Client: The target is the transcriptional regulatory protein ZraR from Nitrososphaeria.

Target sequence: MGNNILIVDDDVGTALFFKICLEDVGHQVTIFNDPGSLLEEFEPGVYDLLITDIRMPRINGFELASRIRIMDSKIRICLATAFEEYYQSIIKSYSDLSFNCIIRKPINKDSFLEIVENRLKQPK

Starting minibinder: VSELDRRRLERIARELVEAGGGALEEIMRYFIEFYFPPGRYSEEERRELFELLKRFVERFEREKRARQ

Modelled complex:
Amino acid sequence: MGNNILIVDDDVGTALFFKICLEDVGHQVTIFNDPGSLLEEFEPGVYDLLITDIRMPRINGFELASRIRIMDSKIRICLATAFEEYYQSIIKSYSDLSFNCIIRKPINKDSFLEIVENRLKQPK
Amino acid sequence: VSELDRRRLERIARELVEAGGGALEEIMRYFIEFYFPPGRYSEEERRELFELLKRFVERFEREKRARQ
């Protein structure tokens, strides 16, 4: 299934790992290593999924996801984190847009693809 | 190393070299650990995959320098 997927992660190695895994199964992937750069270039309606790291300088993944959702009500969102336990209460405090796709890093290829493919099967 | 895995390593190496930046060996080890996980590959197999990945990276780095 060929979807347009955005990755926002300031860790180049992780972003490339996600990109290569997703391209292996036919997705098109665009990487931004800085959330500000994405916000400057984002076009609503172009992308099917945003995968964003939570912990990033200046604009964290929660803020990025919120701003992207304002611009595109249909894009799916997954959060990636090495510190899921630290963010559990914050994640639960969000509204009915609660982040229902959490990618705990580190993650192997098969587990990563399972999470992403399951998210893509669901409505926004 | 299978032909499919060889092609995968070649692609990974090309992406790594074209992206540039430091910490290349650390990133290669990350790919071996999580793209070729221990549940499907033995430690010896992953060591062989790492060495082949390193050879592709070195080759593509030389090719990249020759283009400049």

Consultant: All the structures and outcomes here are computed predictions, with no experiment behind them.

Client: What does the first step, Y35W in the binder's second helix, do?

Consultant: Predicted affinity falls sharply. Y35 lies against target F17, I20, C21 and K109 and hydrogen-bonds to D24 and K109, whereas the variant has no reliable placement. Tryptophan is bulkier and lacks the hydroxyl, so it probably cannot match that fit. The start remains the baseline.

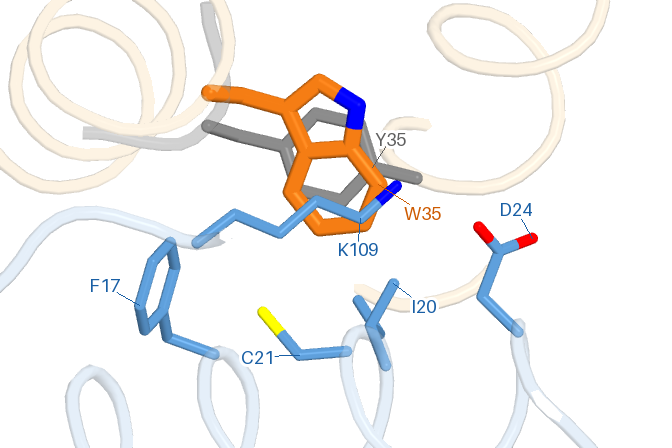
Y35W beside target F17, I20, C21, D24 and K109, with the old side chain gray, the new one orange and target residues blue. Each close-up shows one of several predicted models, with close polar atoms joined by dashes; the text follows the consensus of the predictions, so the two can differ.

Client: What about F34L with R40K?

Consultant: Predicted affinity is far lower, so neither is kept. F34, on helix 2, nestles against target F17, P106, I107 and N108, while loop residue R40 only grazes target D110. The variant's pose is uncertain, and losing the aromatic ring is a plausible cause.

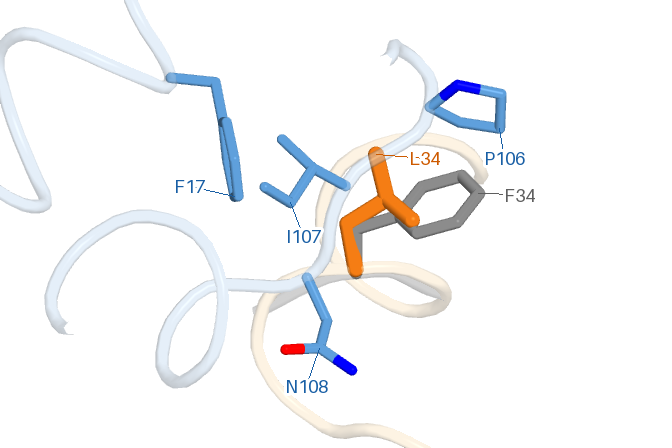
F34L with target F17, P106, I107 and N108.

Client: And L9A with R40K?

Consultant: Predicted affinity rises greatly, and the pair enters the baseline. K40 forms a salt bridge with target D110, which R40 hardly reached. Position 9, on helix 1, has no lasting target contact before or after, though alanine might help indirectly through the binder's fold. Neither mutation can take sole credit.

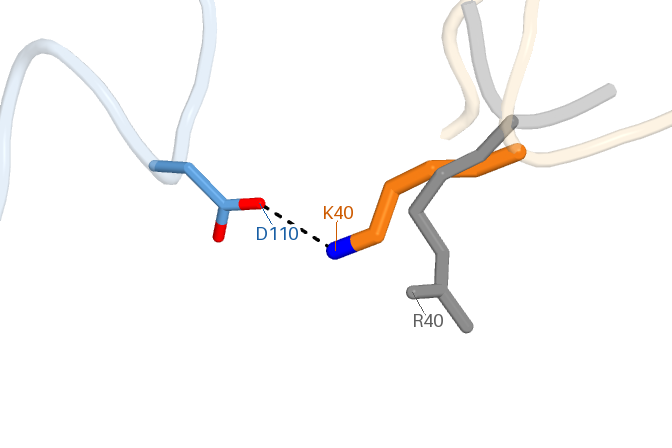
R40K with target D110.

Client: How does I27N, on helix 2, fare?

Consultant: It gives much lower predicted affinity and is dropped. I27 rests on target G13, whereas asparagine merely brushes D11, G13 and F17. Glycine leaves room that a nonpolar side chain probably covers better. Helix 1 contacts also shift: R8 gains a salt bridge to target D24, R11 and I12 add packing, and E15 loses its bridge to target K19.

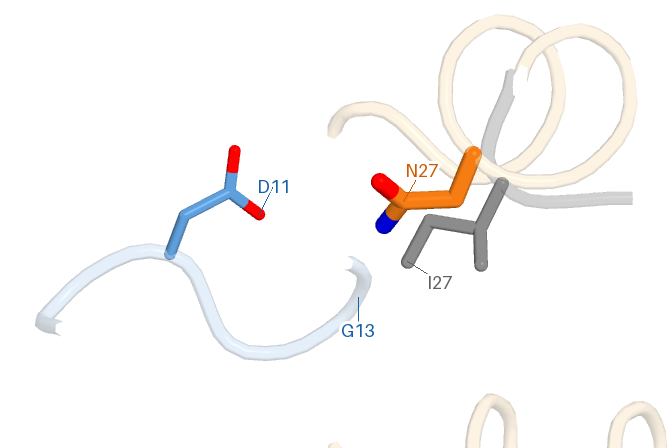
I27N with target D11 and G13.

Client: What happens with E15Y and K40N?

Consultant: Predicted affinity falls steeply, and the baseline stands. E15, on helix 1, pairs with target K19 and leans on I20, while K40 pairs with target D110. The mutations remove the binder's charge from both salt bridges, which may be why no dependable pose emerges.

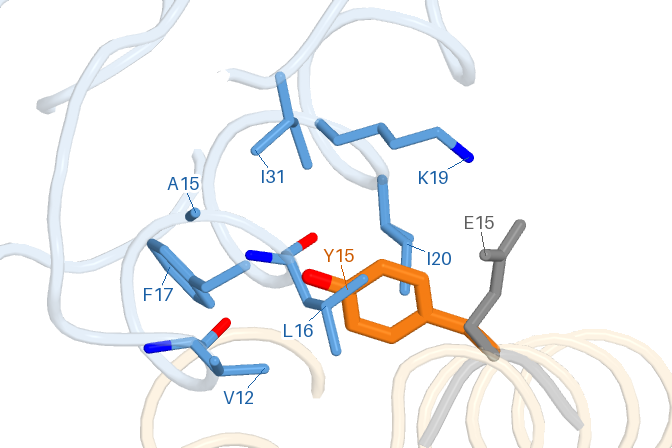
E15Y overlaid on the earlier pose, with target V12, A15, L16, F17, K19, I20 and I31.

Client: And E15M alone?

Consultant: Predicted affinity is far lower, so E15 stays. The variant cannot be placed reliably. Methionine could in principle pack against target I20 and relieve repulsion from E23, but it cannot form a salt bridge with K19. That pairing seems to outweigh the nearby like charge.

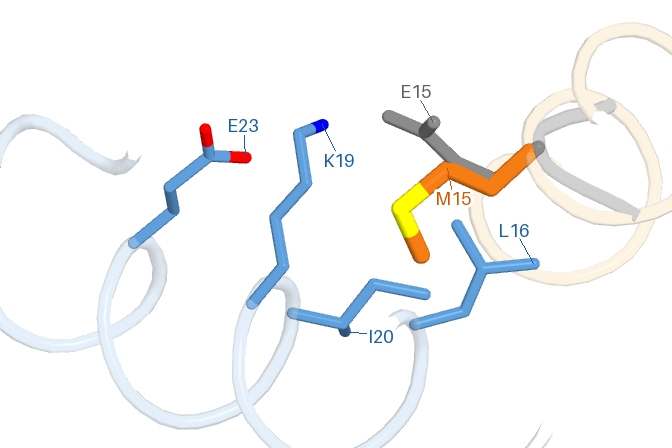
E15M overlaid on the earlier pose, with target L16, K19, I20 and E23.

Client: What if R8T accompanies E15M?

Consultant: Again predicted affinity falls far below the baseline, and both are discarded. R8, on helix 1, sits near the positive target K109, so threonine might ease a repulsion. Any such benefit apparently cannot offset losing E15, and the binding mode is unresolved.

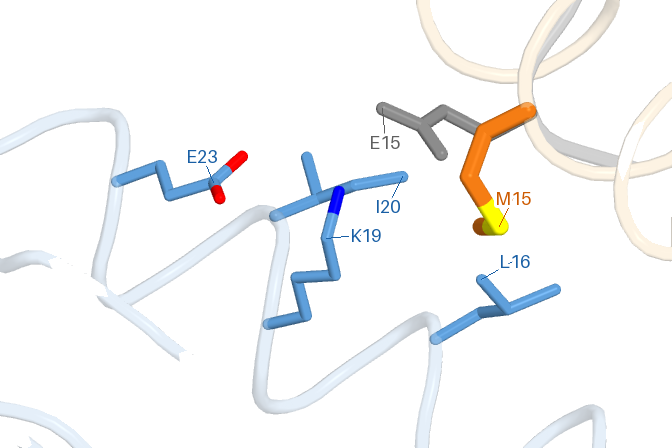
E15M from this variant on the earlier pose, with target L16, K19, I20 and E23.

Client: How about I12M with Y35R?

Consultant: Predicted affinity is much lower, and neither carries forward. I12, on helix 1, and Y35 both touch target I20, but the variant has no trustworthy pose. Arginine might pair with target D24, yet it probably replaces the ring poorly against F17, I20 and C21. I12M may contribute too.

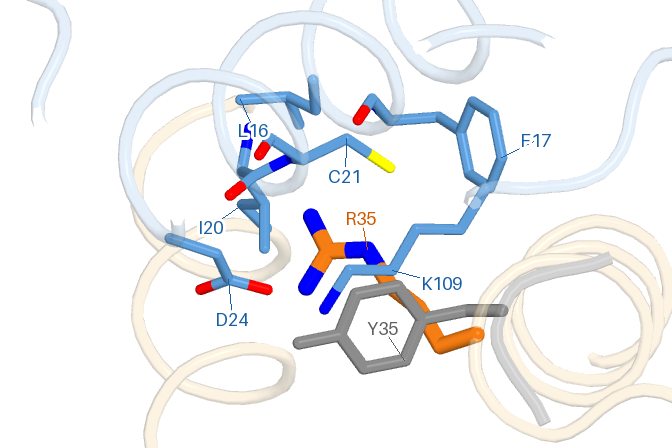
Y35R overlaid on the earlier pose, with target L16, F17, I20, C21, D24 and K109.

Client: What do Y30R and F34W do together?

Consultant: They bring a large fall in predicted affinity and are set aside. Position 30, on helix 2, trades packing against target F17 for a salt bridge with D11. W34 keeps target F17, P106 and the backbone hydrogen bond to K109, but loses I107 and N108. The new charge pair seems not to repay the lost packing.

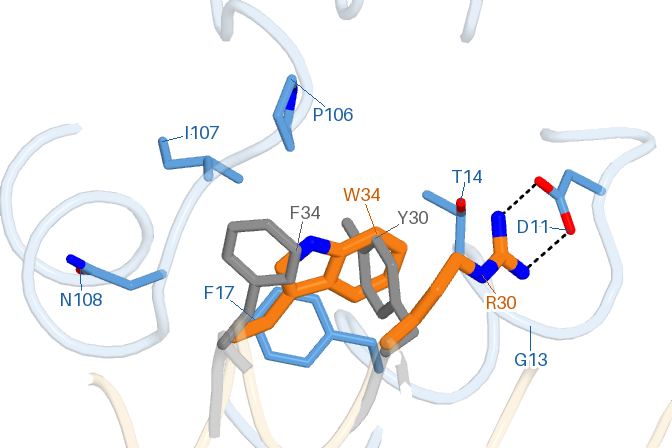
F34W and Y30R with target D11, G13, T14, F17, P106, I107 and N108.

Client: And E15L with F34T?

Consultant: Predicted affinity falls heavily, leaving the baseline unchanged. Leucine cannot supply the charge facing target K19, and threonine is much smaller than the ring lying against target F17 and P106. Either loss could matter, and the new contacts are too uncertain to read.

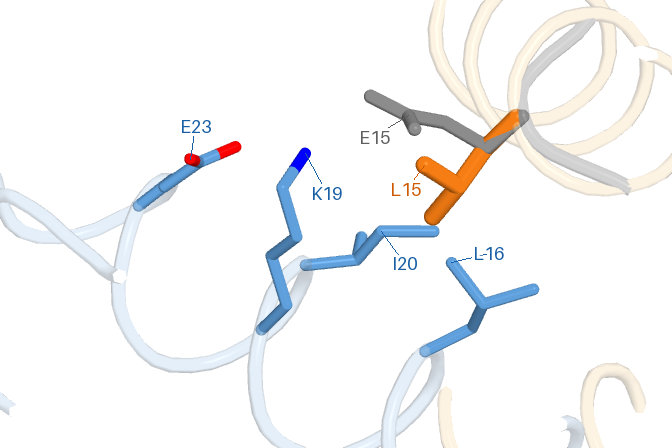
E15L overlaid on the earlier pose, with target L16, K19, I20 and E23.

Client: What does F31I do?

Consultant: Predicted affinity is far lower, so F31 is retained. Its ring projects from helix 2 onto target F17 and I20, and with isoleucine no convincing complex forms in the model. Hydrophobicity alone seems insufficient, perhaps because a short, branched side chain lacks the ring's reach and flat face.

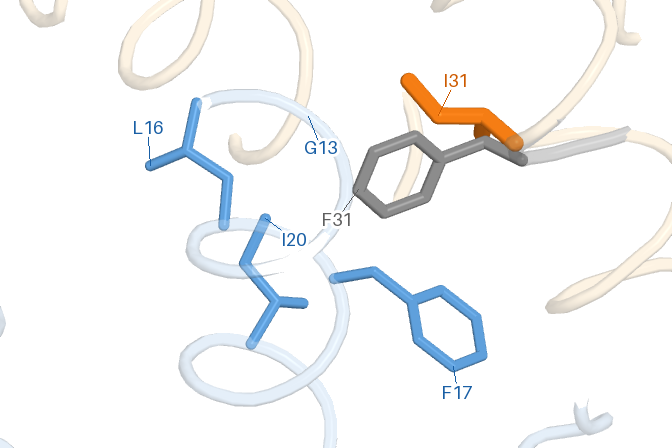
F31I overlaid on the earlier pose, with target G13, L16, F17 and I20.

Client: And F34I?

Consultant: Here too predicted affinity falls sharply, and F34 stays. Phenylalanine spans target F17 and the loop from P106 to N108, while the isoleucine variant has no clear pose. Leucine, threonine and tryptophan came with other mutations, but this step isolates the position and suggests that phenylalanine's size and shape matter.

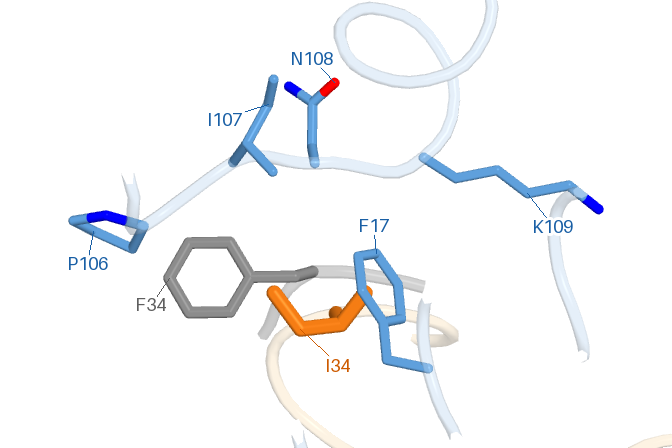
F34I with target F17, P106, I107, N108 and K109.

Client: What about the binder mutations L16M and K40R?

Consultant: Predicted affinity is higher, and both join the baseline. On helix 1, the binder's L16 only skims the target's L16, whereas the longer, flexible methionine settles against it. R40 keeps the salt bridge that K40 made with target D110, so either residue can provide it. The added packing is the likelier explanation, though this step does not isolate it.

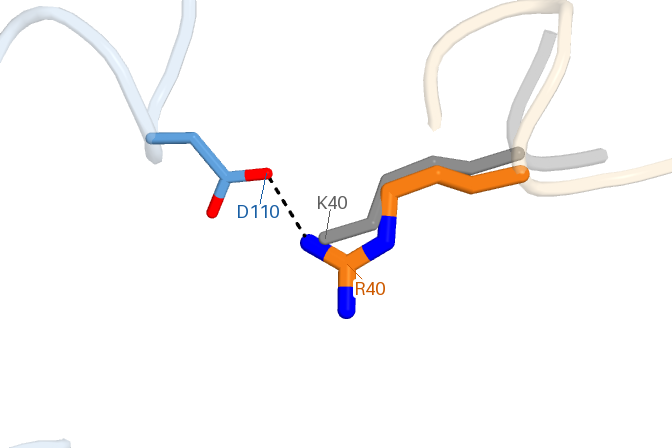
K40R with target D110.

Client: How do Y30W and Y35L fare?

Consultant: Predicted affinity is much lower, and both tyrosines stay. Each touches target F17 in the baseline, while the variant's placement is doubtful. Leucine gives up both the ring and the hydrogen bond to target D24, consistent with the other replacements of Y35, but the bulkier W30 may share responsibility.

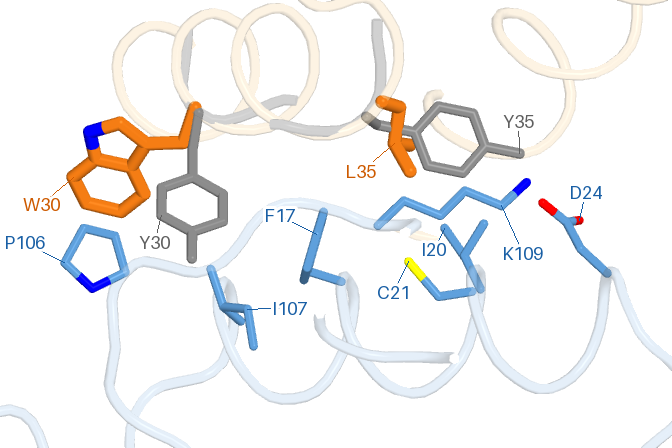
Y35L and Y30W overlaid on the earlier pose, with target F17, I20, C21, D24, P106, I107 and K109.

Client: What follows from P37I, in the binder's loop?

Consultant: Predicted affinity rises, and I37 becomes part of the baseline. Proline makes no consistent target contact, while isoleucine lies against target N108 and D110. Even polar residues offer carbon atoms to pack against, so the gain plausibly comes from extending the interface.

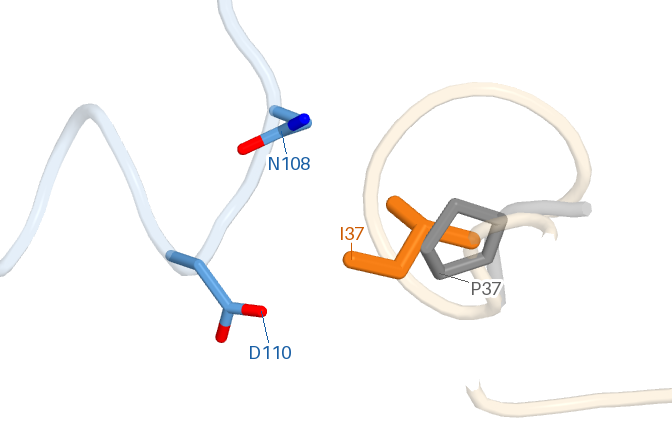
P37I with target N108 and D110.

Client: And A19Y, on helix 1?

Consultant: Predicted affinity is about the same, so A19 stays. Alanine just grazes target V12, whereas tyrosine packs against target V12, L16 and I31 and hydrogen-bonds to N33. However, binder R11 loses its packing with target I20, and binder E15 and M16 lose theirs with target L16. The gains and losses may cancel.

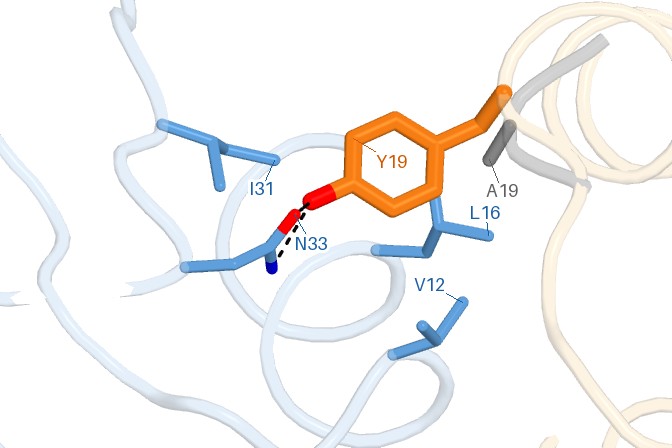
A19Y with target V12, L16, I31 and N33.

Client: Which design is best overall?

Consultant: The one carrying L9A, L16M and P37I, with position 40 back at arginine. Its predicted affinity is far higher than the start's, and its interface is modelled with confidence.

Final sequence: VSELDRRRAERIAREMVEAGGGALEEIMRYFIEFYFIPGRYSEEERRELFELLKRFVERFEREKRARQ

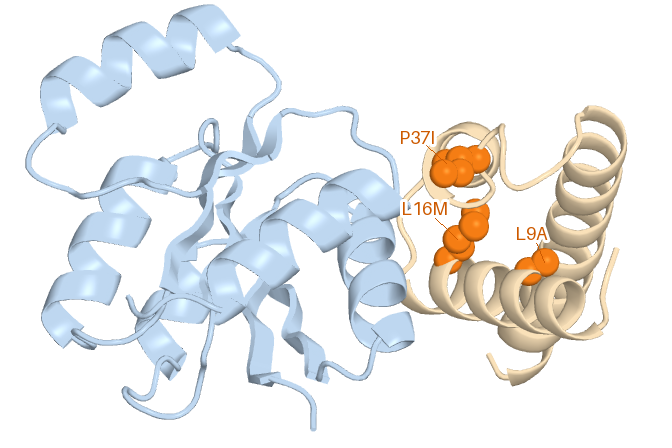
The final complex, with the target pale blue, the binder pale orange and side chains that differ from the start as orange spheres.

Client: So what does this target want from a binder?

Consultant: The predictions favor an aromatic cluster on helix 2 around target F17. Binder F31 also covers target L16 and I20, F34 reaches the target loop from P106 to N108, and Y35 combines packing with a hydrogen bond to target D24. Y30 belongs to this cluster, though no step isolates it, and nonpolar I27 covers target G13.

Around that core, they favor complementary charges: binder E15 facing target K19, R11 facing target E23 and D24, and arginine or lysine at 40 facing target D110. Hydrophobic side chains at the edges, I37 and probably M16, add useful packing.

They disfavor changing the rings at 31, 34 and 35, even to other hydrophobic residues, putting asparagine at 27, or removing the charge at 15. New contacts that displace existing ones may bring no rise in predicted affinity.